Our target was RelE, the toxin half of a bacterial toxin–antitoxin pair, and our starting binder was a nanobody. All the structures you'll hear about were modelled, and all the verdicts on binding were computed from those models; nothing was measured at the bench. Residues are numbered sequentially along each chain shown, not by an antibody scheme.

Target sequence, RelE: MPTSYKFLITKRAKQDLDKLPVTIRKRIRDKLQFFIANDEPLHFAEKLKERKEGDYRFRIGAYRIVVIVEEKIIYIVRVQHRREVYRK

Starting nanobody: QVQLVESGGGLVQAGGSLRLSCAASGSISDINRMGWYRQAPGKQRELVAAIVLGEFTRYADSVKGRFTLSRDNAKNTVYLQMNSLKPEDTAVYYCNVRSGGDYWGQGTQVTVSS

Folding the sequences together gives this model.
Amino acid sequence: MPTSYKFLITKRAKQDLDKLPVTIRKRIRDKLQFFIANDEPLHFAEKLKERKEGDYRFRIGAYRIVVIVEEKIIYIVRVQHRREVYRK
Amino acid sequence: QVQLVESGGGLVQAGGSLRLSCAASGSISDINRMGWYRQAPGKQRELVAAIVLGEFTRYADSVKGRFTLSRDNAKNTVYLQMNSLKPEDTAVYYCNVRSGGDYWGQGTQVTVSS
Repeated sequence: MPTSYKFLITKRAKQDLDKLPVTIRKRIRDKLQFFIANDEPLHFAEKLKERKEGDYRFRIGAYRIVVIVEEKIIYIVRVQHRREVYRK
Repeated sequence: QVQLVESGGGLVQAGGSLRLSCAASGSISDINRMGWYRQAPGKQRELVAAIVLGEFTRYADSVKGRFTLSRDNAKNTVYLQMNSLKPEDTAVYYCNVRSGGDYWGQGTQVTVSS
């Protein structure tokens, strides 16, 4: 019985987060918790047109959190600094 | 373009077992989900089991403990081992792959007789 959204994080996204300073990781975590407390957390995200990267992207300061959504599970697949997205 | 080859369906008595397989080929980069859905007459298609992002295995509550999904990454193939089958498991089972888009197999009939 799914009643609310939850986040799961891939190994790759965990590695992305682990490279960040502790204060930045905490800010990202706190903001994601704020989003998920909302009835419609995807309202805080931008829908991605090219679905190869993912379904949606949250913006938290200079960071982008790329996710794939299935039912009420939001899978965090990448955590990237804005400049890292453009490097490619 | 992704091509899916399904096999393993059929008729089996209640309590029996079947093993479904689905091999994916073609332009298969970055498979995000691979697994099985099923549809009984008059019902909507429902998830049975899937491996998501190569890391998360999901099962429908009705099949947990009885069905086991496994994957051979070298062959891009998933297997669904279905044990302790019940008449309620009777349905057309569809292989599903998400890789840039959703791809579906033609379906294989599983019929469980009482």

The nanobody sat on a patch of strands and a neighboring loop. In its first loop, Asn32 lay on target Ile68, and Arg33 paired its charge with target Glu70. The second loop did much of the covering: Val52, Leu53 and Phe56 lay against target Tyr75, Leu53 and Phe56 also met Thr10, and Glu55 hydrogen-bonded to the backbone of target Lys11. Arg58 formed a salt bridge with target Glu71. From the third loop, Arg98 formed another with target Asp55.

### Mutant 1: arginine 98 to tyrosine

In the arginine 98 to tyrosine variant, recognition of the target was predicted to be far poorer, so the start remained the running best. Arg98 had held a salt bridge to target Asp55. For Tyr98 the model gave no placement we could trust, so its new contacts can't be read. The likely reason is charge: tyrosine is large, but it cannot replace arginine's positive charge beside an aspartate.

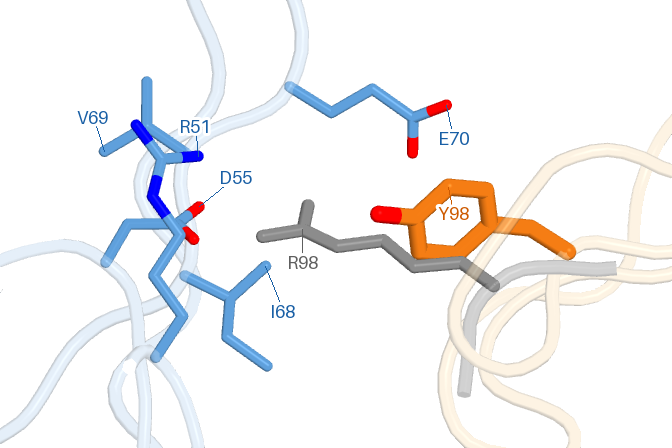
Arginine 98 to tyrosine, with the old side chain in gray, the new one in orange, and target residues Arg51, Asp55, Ile68, Val69 and Glu70 in blue. Here and below, any dashes link polar atoms that lie close in one sampled model; the description keeps to bonds found in a majority of the models.

### Mutant 2: arginine 58 to leucine

With arginine 58 to leucine, the predicted hold of the binder on the target loosened, and the substitution was dropped. Arg58, at the edge of the second loop, had bridged to target Glu71 and lain on Ile73. Leu58 still rested on Glu71, but without a charge to offer it, which probably cost binding. New contacts elsewhere, including a hydrogen bond from the binder's Asp61 to the backbone of target Met1, did not make up the difference.

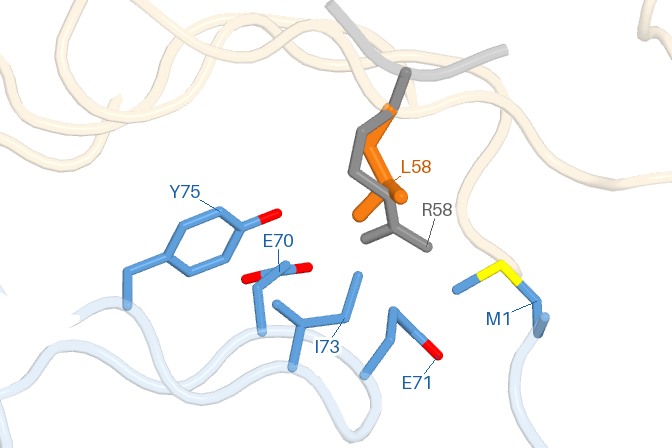
Arginine 58 to leucine, near target residues Met1, Glu70, Glu71, Ile73 and Tyr75.

### Mutant 3: aspartate 30 to tyrosine, with glycine 101 to arginine

It was through aspartate 30 to tyrosine and glycine 101 to arginine together that the binder was modified, and its predicted affinity for the target rose. This pair became the running best. Asp30 had only grazed target Lys52, whereas Tyr30 lay against it, perhaps because its larger ring offers more surface. Arg101 made no steady contact, and Asn32 lost its contact with target Ile68. Since the two substitutions came together, neither can claim the gain yet.

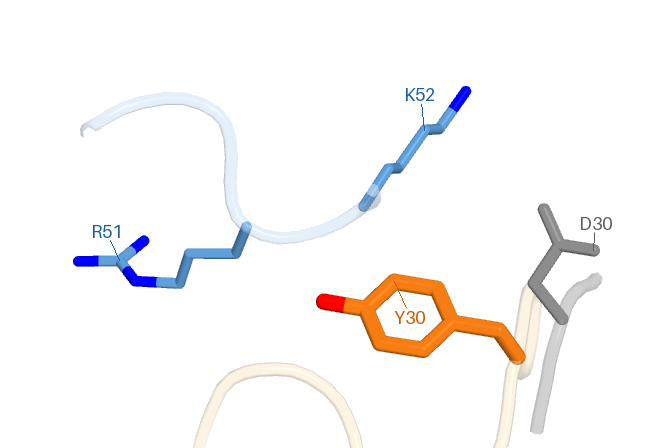
Aspartate 30 to tyrosine, beside target residues Arg51 and Lys52.

### Mutant 4: arginine 33 to lysine

In terms of predicted binding, arginine 33 to lysine was neither a gain nor a loss relative to the running best, which we left unchanged. Arg33 had lain on target Glu70 and formed a salt bridge with it; Lys33 did both as well. The shared positive charge is the plausible reason that the swap was tolerated.

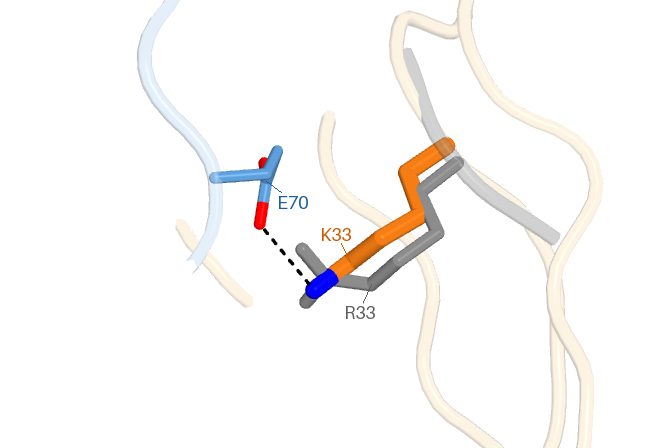
Arginine 33 to lysine, facing target Glu70.

### Mutant 5: glutamate 55 to aspartate

In the glutamate 55 to aspartate variant, recognition of the target was predicted to be far poorer, and we did not keep it. Glu55 had touched target Thr10 and Lys11 and hydrogen-bonded to the backbone of Lys11. Asp55 of the binder had no reliable modelled position. The two acids carry the same charge, so the shorter side chain of aspartate is the likelier culprit.

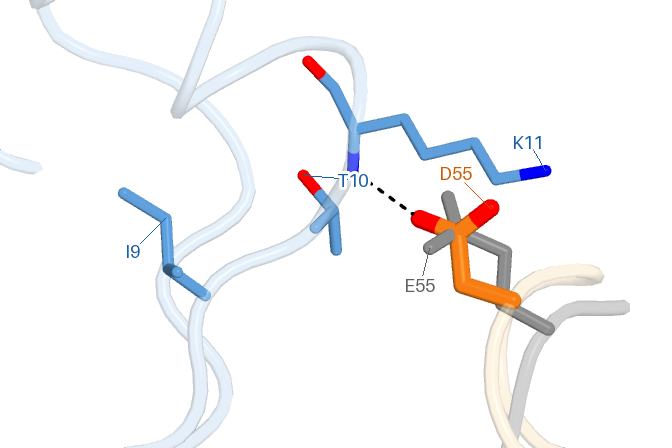
Glutamate 55 to aspartate, near target residues Ile9, Thr10 and Lys11.

### Mutant 6: phenylalanine 56 to threonine

With phenylalanine 56 to threonine, the predicted hold on the target loosened greatly, so the running best stood. Phe56 had covered target Leu8, Thr10 and Tyr75. The model could not place Thr56 dependably. Threonine is smaller and more polar, and probably could not fill in for a broad, greasy ring.

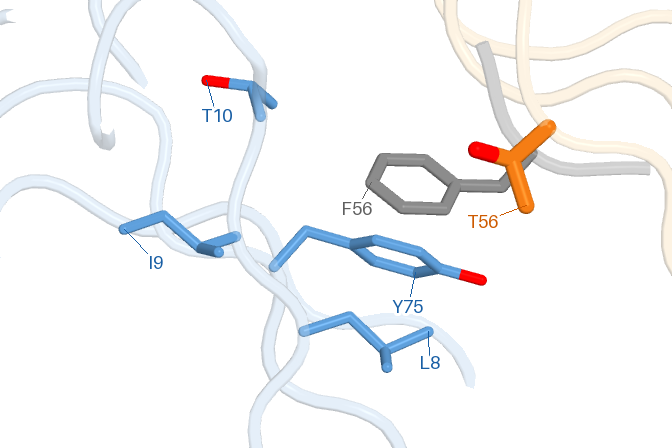
Phenylalanine 56 to threonine, with the variant laid onto the earlier design's pose, near target residues Leu8, Ile9, Thr10 and Tyr75.

### Mutant 7: arginine 98 to valine

It was through arginine 98 to valine that the binder was modified next, and its predicted affinity fell sharply. The substitution was discarded. In the running best, Arg98 now bridged to both target Asp55 and target Glu70. Val98 had no trustworthy placement, but a neutral side chain cannot form either salt bridge, which fits the result for tyrosine here.

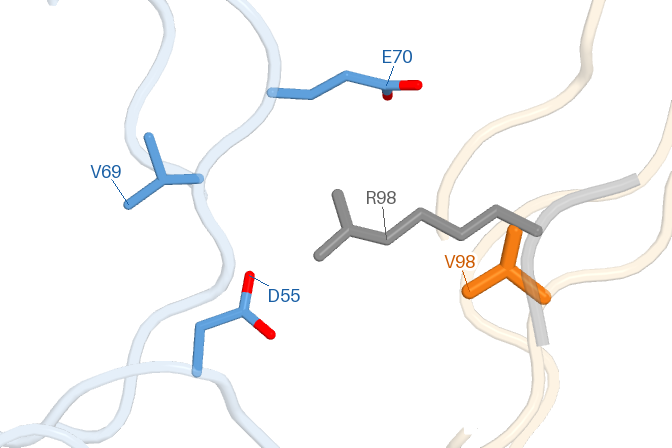
Arginine 98 to valine, near target residues Asp55, Val69 and Glu70.

### Mutant 8: asparagine 32 to histidine

In terms of predicted binding, asparagine 32 to histidine was an improvement over the running best, and it was carried forward. Asn32 had made only slight contact with target Ile68. His32 lay properly against Ile68 and hydrogen-bonded to the backbone of target Lys52. A larger side chain that is still polar could plausibly do both jobs. Nearby, Tyr30 also reached target Glu53, and Leu53 reached Ile68.

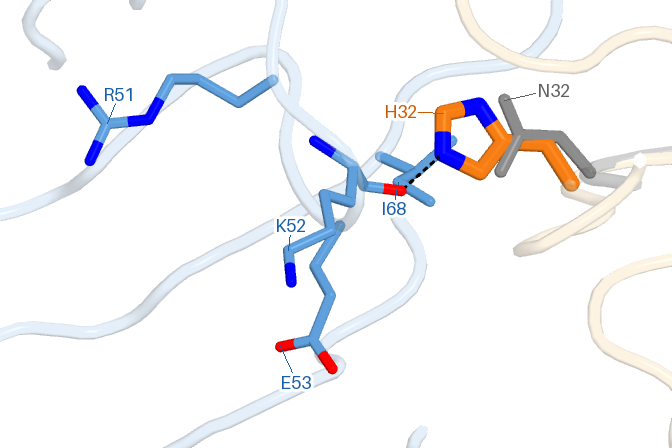
Asparagine 32 to histidine, among target residues Arg51, Lys52, Glu53 and Ile68.

### Mutant 9: arginine 58 to phenylalanine, with glycine 100 to lysine

In the variant with arginine 58 to phenylalanine and glycine 100 to lysine, recognition of the target was predicted to be far poorer. Neither substitution was kept. Phe58 lay on target Ile73 and Tyr75, but the salt bridge from Arg58 to Glu71 was gone. Lys100 made only glancing contact with target Glu50 and Arg51. Arg33 also stopped lying against Glu70, and Leu53 lost Ile68 and Val77. The missing charge pair may have contributed, but the two substitutions can't be separated.

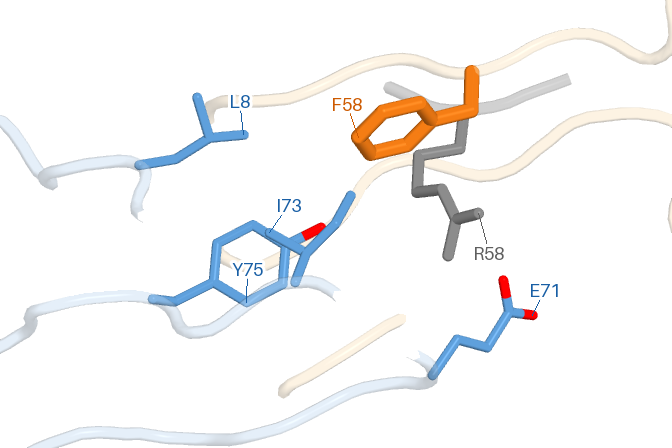
Arginine 58 to phenylalanine, near target residues Leu8, Glu71, Ile73 and Tyr75.

### Mutant 10: glutamate 55 to methionine, with arginine 101 to phenylalanine

With glutamate 55 to methionine and arginine 101 to phenylalanine, the predicted hold on the target loosened greatly, and the running best was unchanged. Glu55 had been bonded to the backbone of target Lys11, and Arg101 had by now formed a salt bridge with target Glu50. Neither replacement had a dependable position. Both substitutions removed a charge, a plausible cause, though the blame can't be divided.

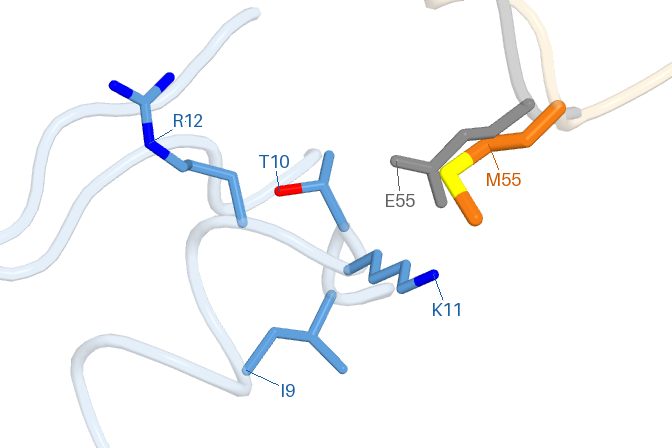
Glutamate 55 to methionine, near target residues Ile9, Thr10, Lys11 and Arg12.

### Mutant 11: glutamate 55 to leucine, with arginine 58 to isoleucine

It was through glutamate 55 to leucine and arginine 58 to isoleucine that the binder was modified, and its predicted affinity fell steeply. We set the pair aside. Glu55 had served target Thr10 and Lys11, and Arg58 had served Glu71 and Ile73. The model placed neither new side chain with confidence. Two charged residues had become greasy ones, which probably hurt, but we can't say which mattered more.

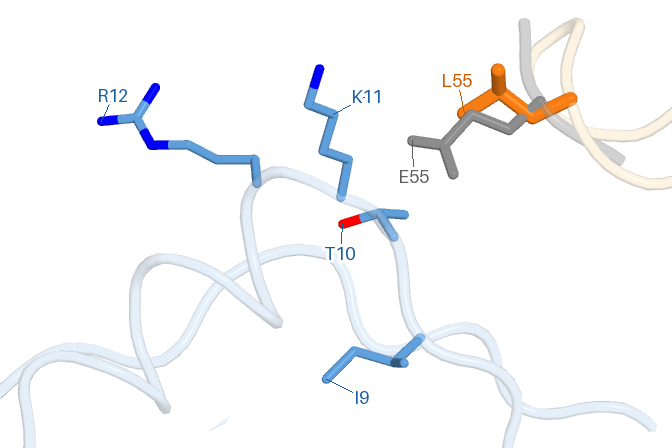
Glutamate 55 to leucine, near target residues Ile9, Thr10, Lys11 and Arg12.

### Mutant 12: glycine 100 to tyrosine

In terms of predicted binding, glycine 100 to tyrosine was a step backward from the running best, and it went no further. Gly100, in the third loop, had barely met target Glu50. Tyr100 lay against target Lys52, so on paper it gained a contact. The contacts do not explain the loss.

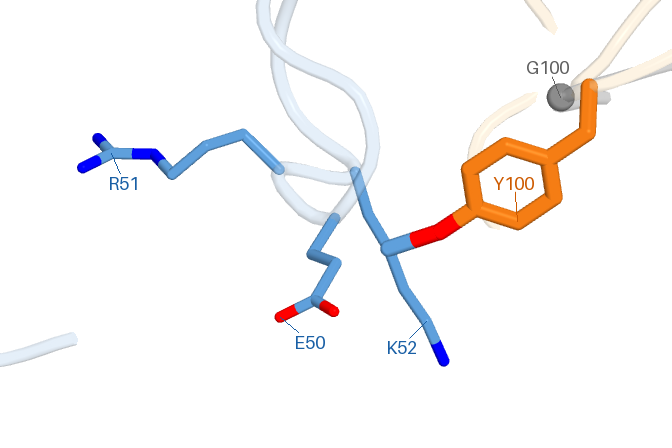
Glycine 100 to tyrosine, near target residues Glu50, Arg51 and Lys52.

### Mutant 13: glycine 100 to proline

In the glycine 100 to proline variant, recognition of the target was predicted to be intact, at about the same level, and the running best kept its glycine. Gly100 had brushed Glu50; Pro100 brushed target Arg51 and Lys52 instead. With so little contact before or after, a small effect is unsurprising.

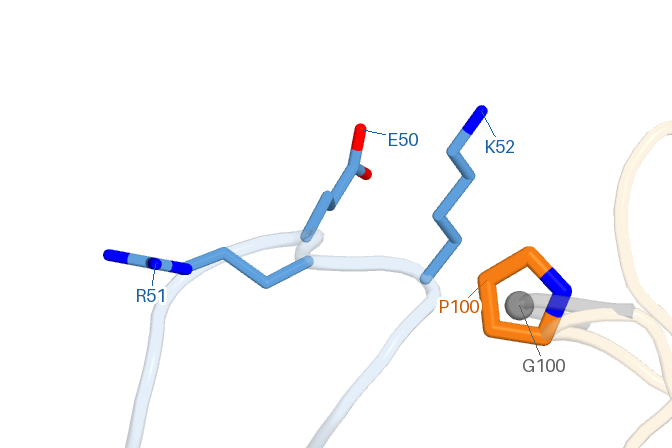
Glycine 100 to proline, near target residues Glu50, Arg51 and Lys52.

### Mutant 14: tyrosine 30 to aspartate

With tyrosine 30 to aspartate, the predicted hold on the target loosened, so Tyr30 stayed. This put back the starting residue on its own. Tyr30 had lain on target Lys52 and Glu53; Asp30 made only faint contact with Lys52, even though His32 moved onto that lysine. The smaller side chain probably gave up useful surface. Here, at least, Tyr30 earned its place.

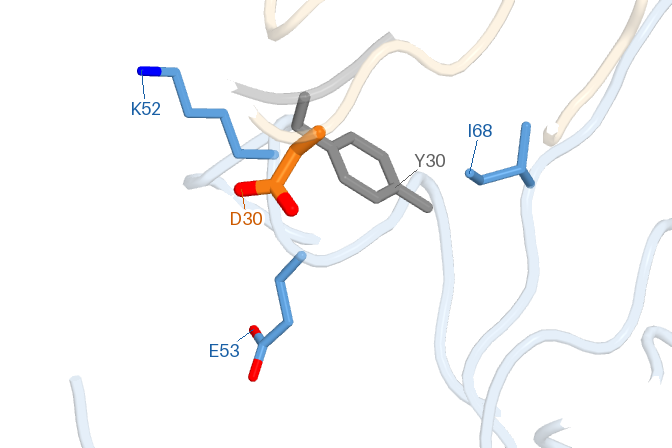
Tyrosine 30 to aspartate, near target residues Lys52, Glu53 and Ile68.

### Mutant 15: glutamate 55 to arginine

It was through glutamate 55 to arginine that the binder was modified, and its predicted affinity fell sharply. The running best held. Glu55's hydrogen bond to the backbone of target Lys11 disappeared, and Arg55 scarcely met that lysine. Two positive charges would be expected to repel. Tyr30 also lost Glu53, and Leu53 lost Ile68.

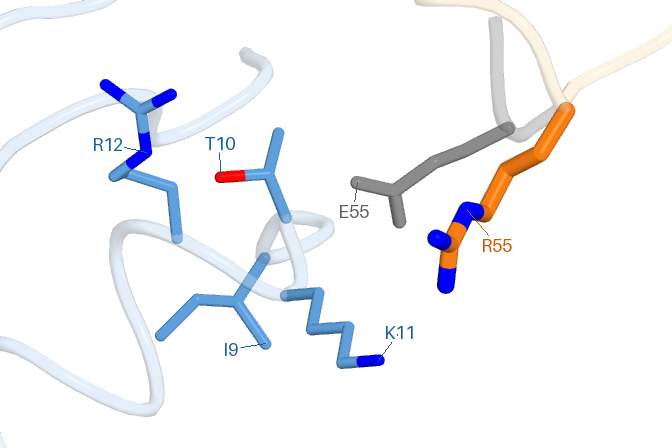
Glutamate 55 to arginine, near target residues Ile9, Thr10, Lys11 and Arg12.

### Mutant 16: leucine 53 to alanine

In terms of predicted binding, leucine 53 to alanine was an improvement over the running best, and it became part of it. Leu53 had lain on target Thr10, Ile68, Tyr75 and Val77. Ala53 kept only light touches on Thr10, Ile68 and Val77, while Val52 next door gained contact with Glu70. Losing that much contact would not suggest a gain, and the contacts leave it unexplained.

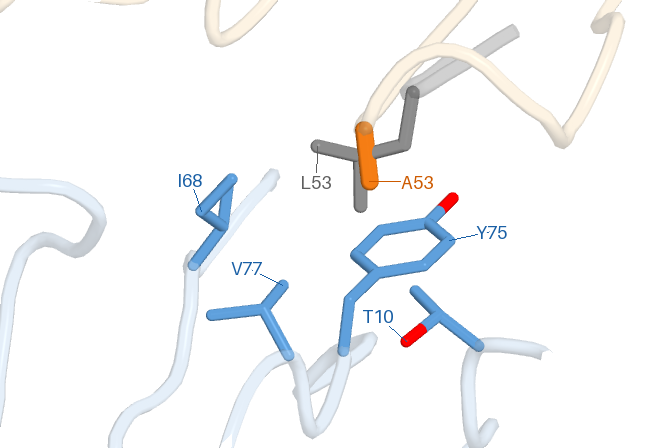
Leucine 53 to alanine, near target residues Thr10, Ile68, Tyr75 and Val77.

### Mutant 17: tyrosine 30 to tryptophan, with phenylalanine 56 to leucine

In the variant with tyrosine 30 to tryptophan and phenylalanine 56 to leucine, recognition of the target was predicted to be far poorer, and both were rejected. Trp30 kept target Lys52 and Glu53 but lost Arg51. Leu56 kept only Tyr75, losing Leu8, Ile9 and Thr10, while Arg101 gained a salt bridge with Glu50. The smaller, non-aromatic leucine may account for much of the damage, but the pair was not separated.

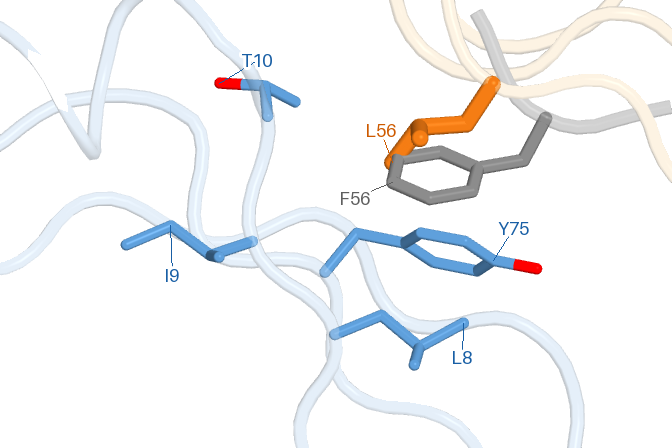
Phenylalanine 56 to leucine, near target residues Leu8, Ile9, Thr10 and Tyr75.

### Mutant 18: arginine 98 to phenylalanine

With arginine 98 to phenylalanine, the predicted hold on the target loosened greatly, and the substitution was not adopted. Arg98's salt bridges to target Asp55 and Glu70 were gone, and Phe98 just grazed Asp55. Tyr30 picked up Ile68, which did not compensate. An uncharged ring is probably a poor partner for two acids.

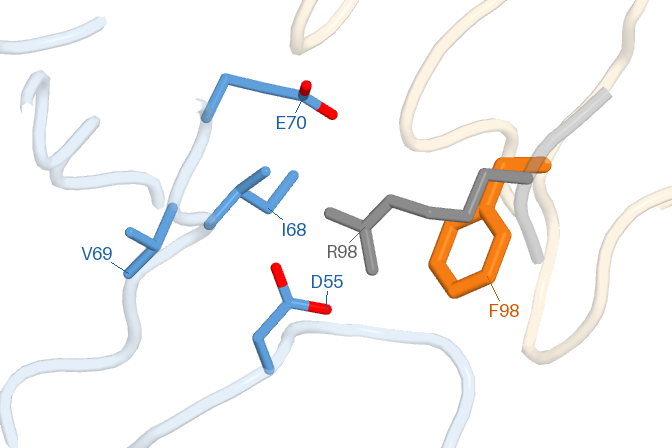
Arginine 98 to phenylalanine, near target residues Asp55, Ile68, Val69 and Glu70.

### Where the design ended, and what this target wants

The overall best was the running best after leucine 53 to alanine. It carried Tyr30, His32, Ala53 and Arg101, and was predicted to bind far better than the start.

Final nanobody: QVQLVESGGGLVQAGGSLRLSCAASGSISYIHRMGWYRQAPGKQRELVAAIVAGEFTRYADSVKGRFTLSRDNAKNTVYLQMNSLKPEDTAVYYCNVRSGRDYWGQGTQVTVSS

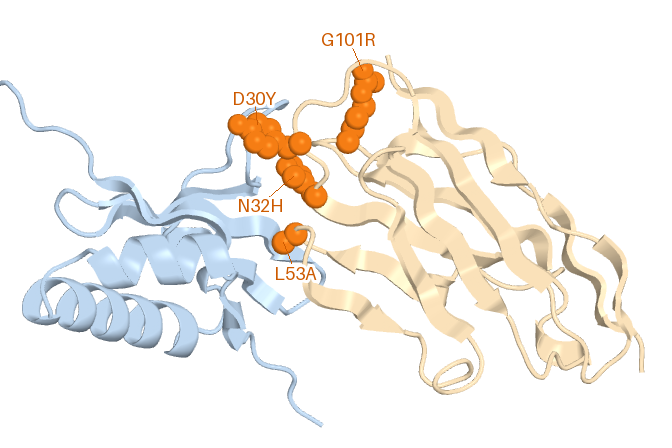
The whole final complex, with the target in pale blue, the binder in pale orange, and the side chains that differ from the start as orange spheres.

The predictions favor matching the target's acids with positive charge. Position 98 wants arginine facing Asp55 and Glu70: tyrosine, valine and phenylalanine each failed badly there. Position 33 accepts arginine or lysine against Glu70. At 58, arginine beat leucine; phenylalanine and isoleucine were tried only alongside other substitutions.

Position 55 wants glutamate, with both its charge and its length. Aspartate and arginine each failed alone, while methionine and leucine failed in pairs. Position 56 favors phenylalanine over threonine, and probably over leucine, for covering Leu8, Ile9, Thr10 and Tyr75.

Around target Lys52, tyrosine at 30 and histidine at 32 are favored; tryptophan at 30 remains unresolved. Position 53 did better with small alanine, for reasons we can't see. At 100, keep glycine or proline and avoid tyrosine. Arginine at 101 was never tested alone, so its value remains open.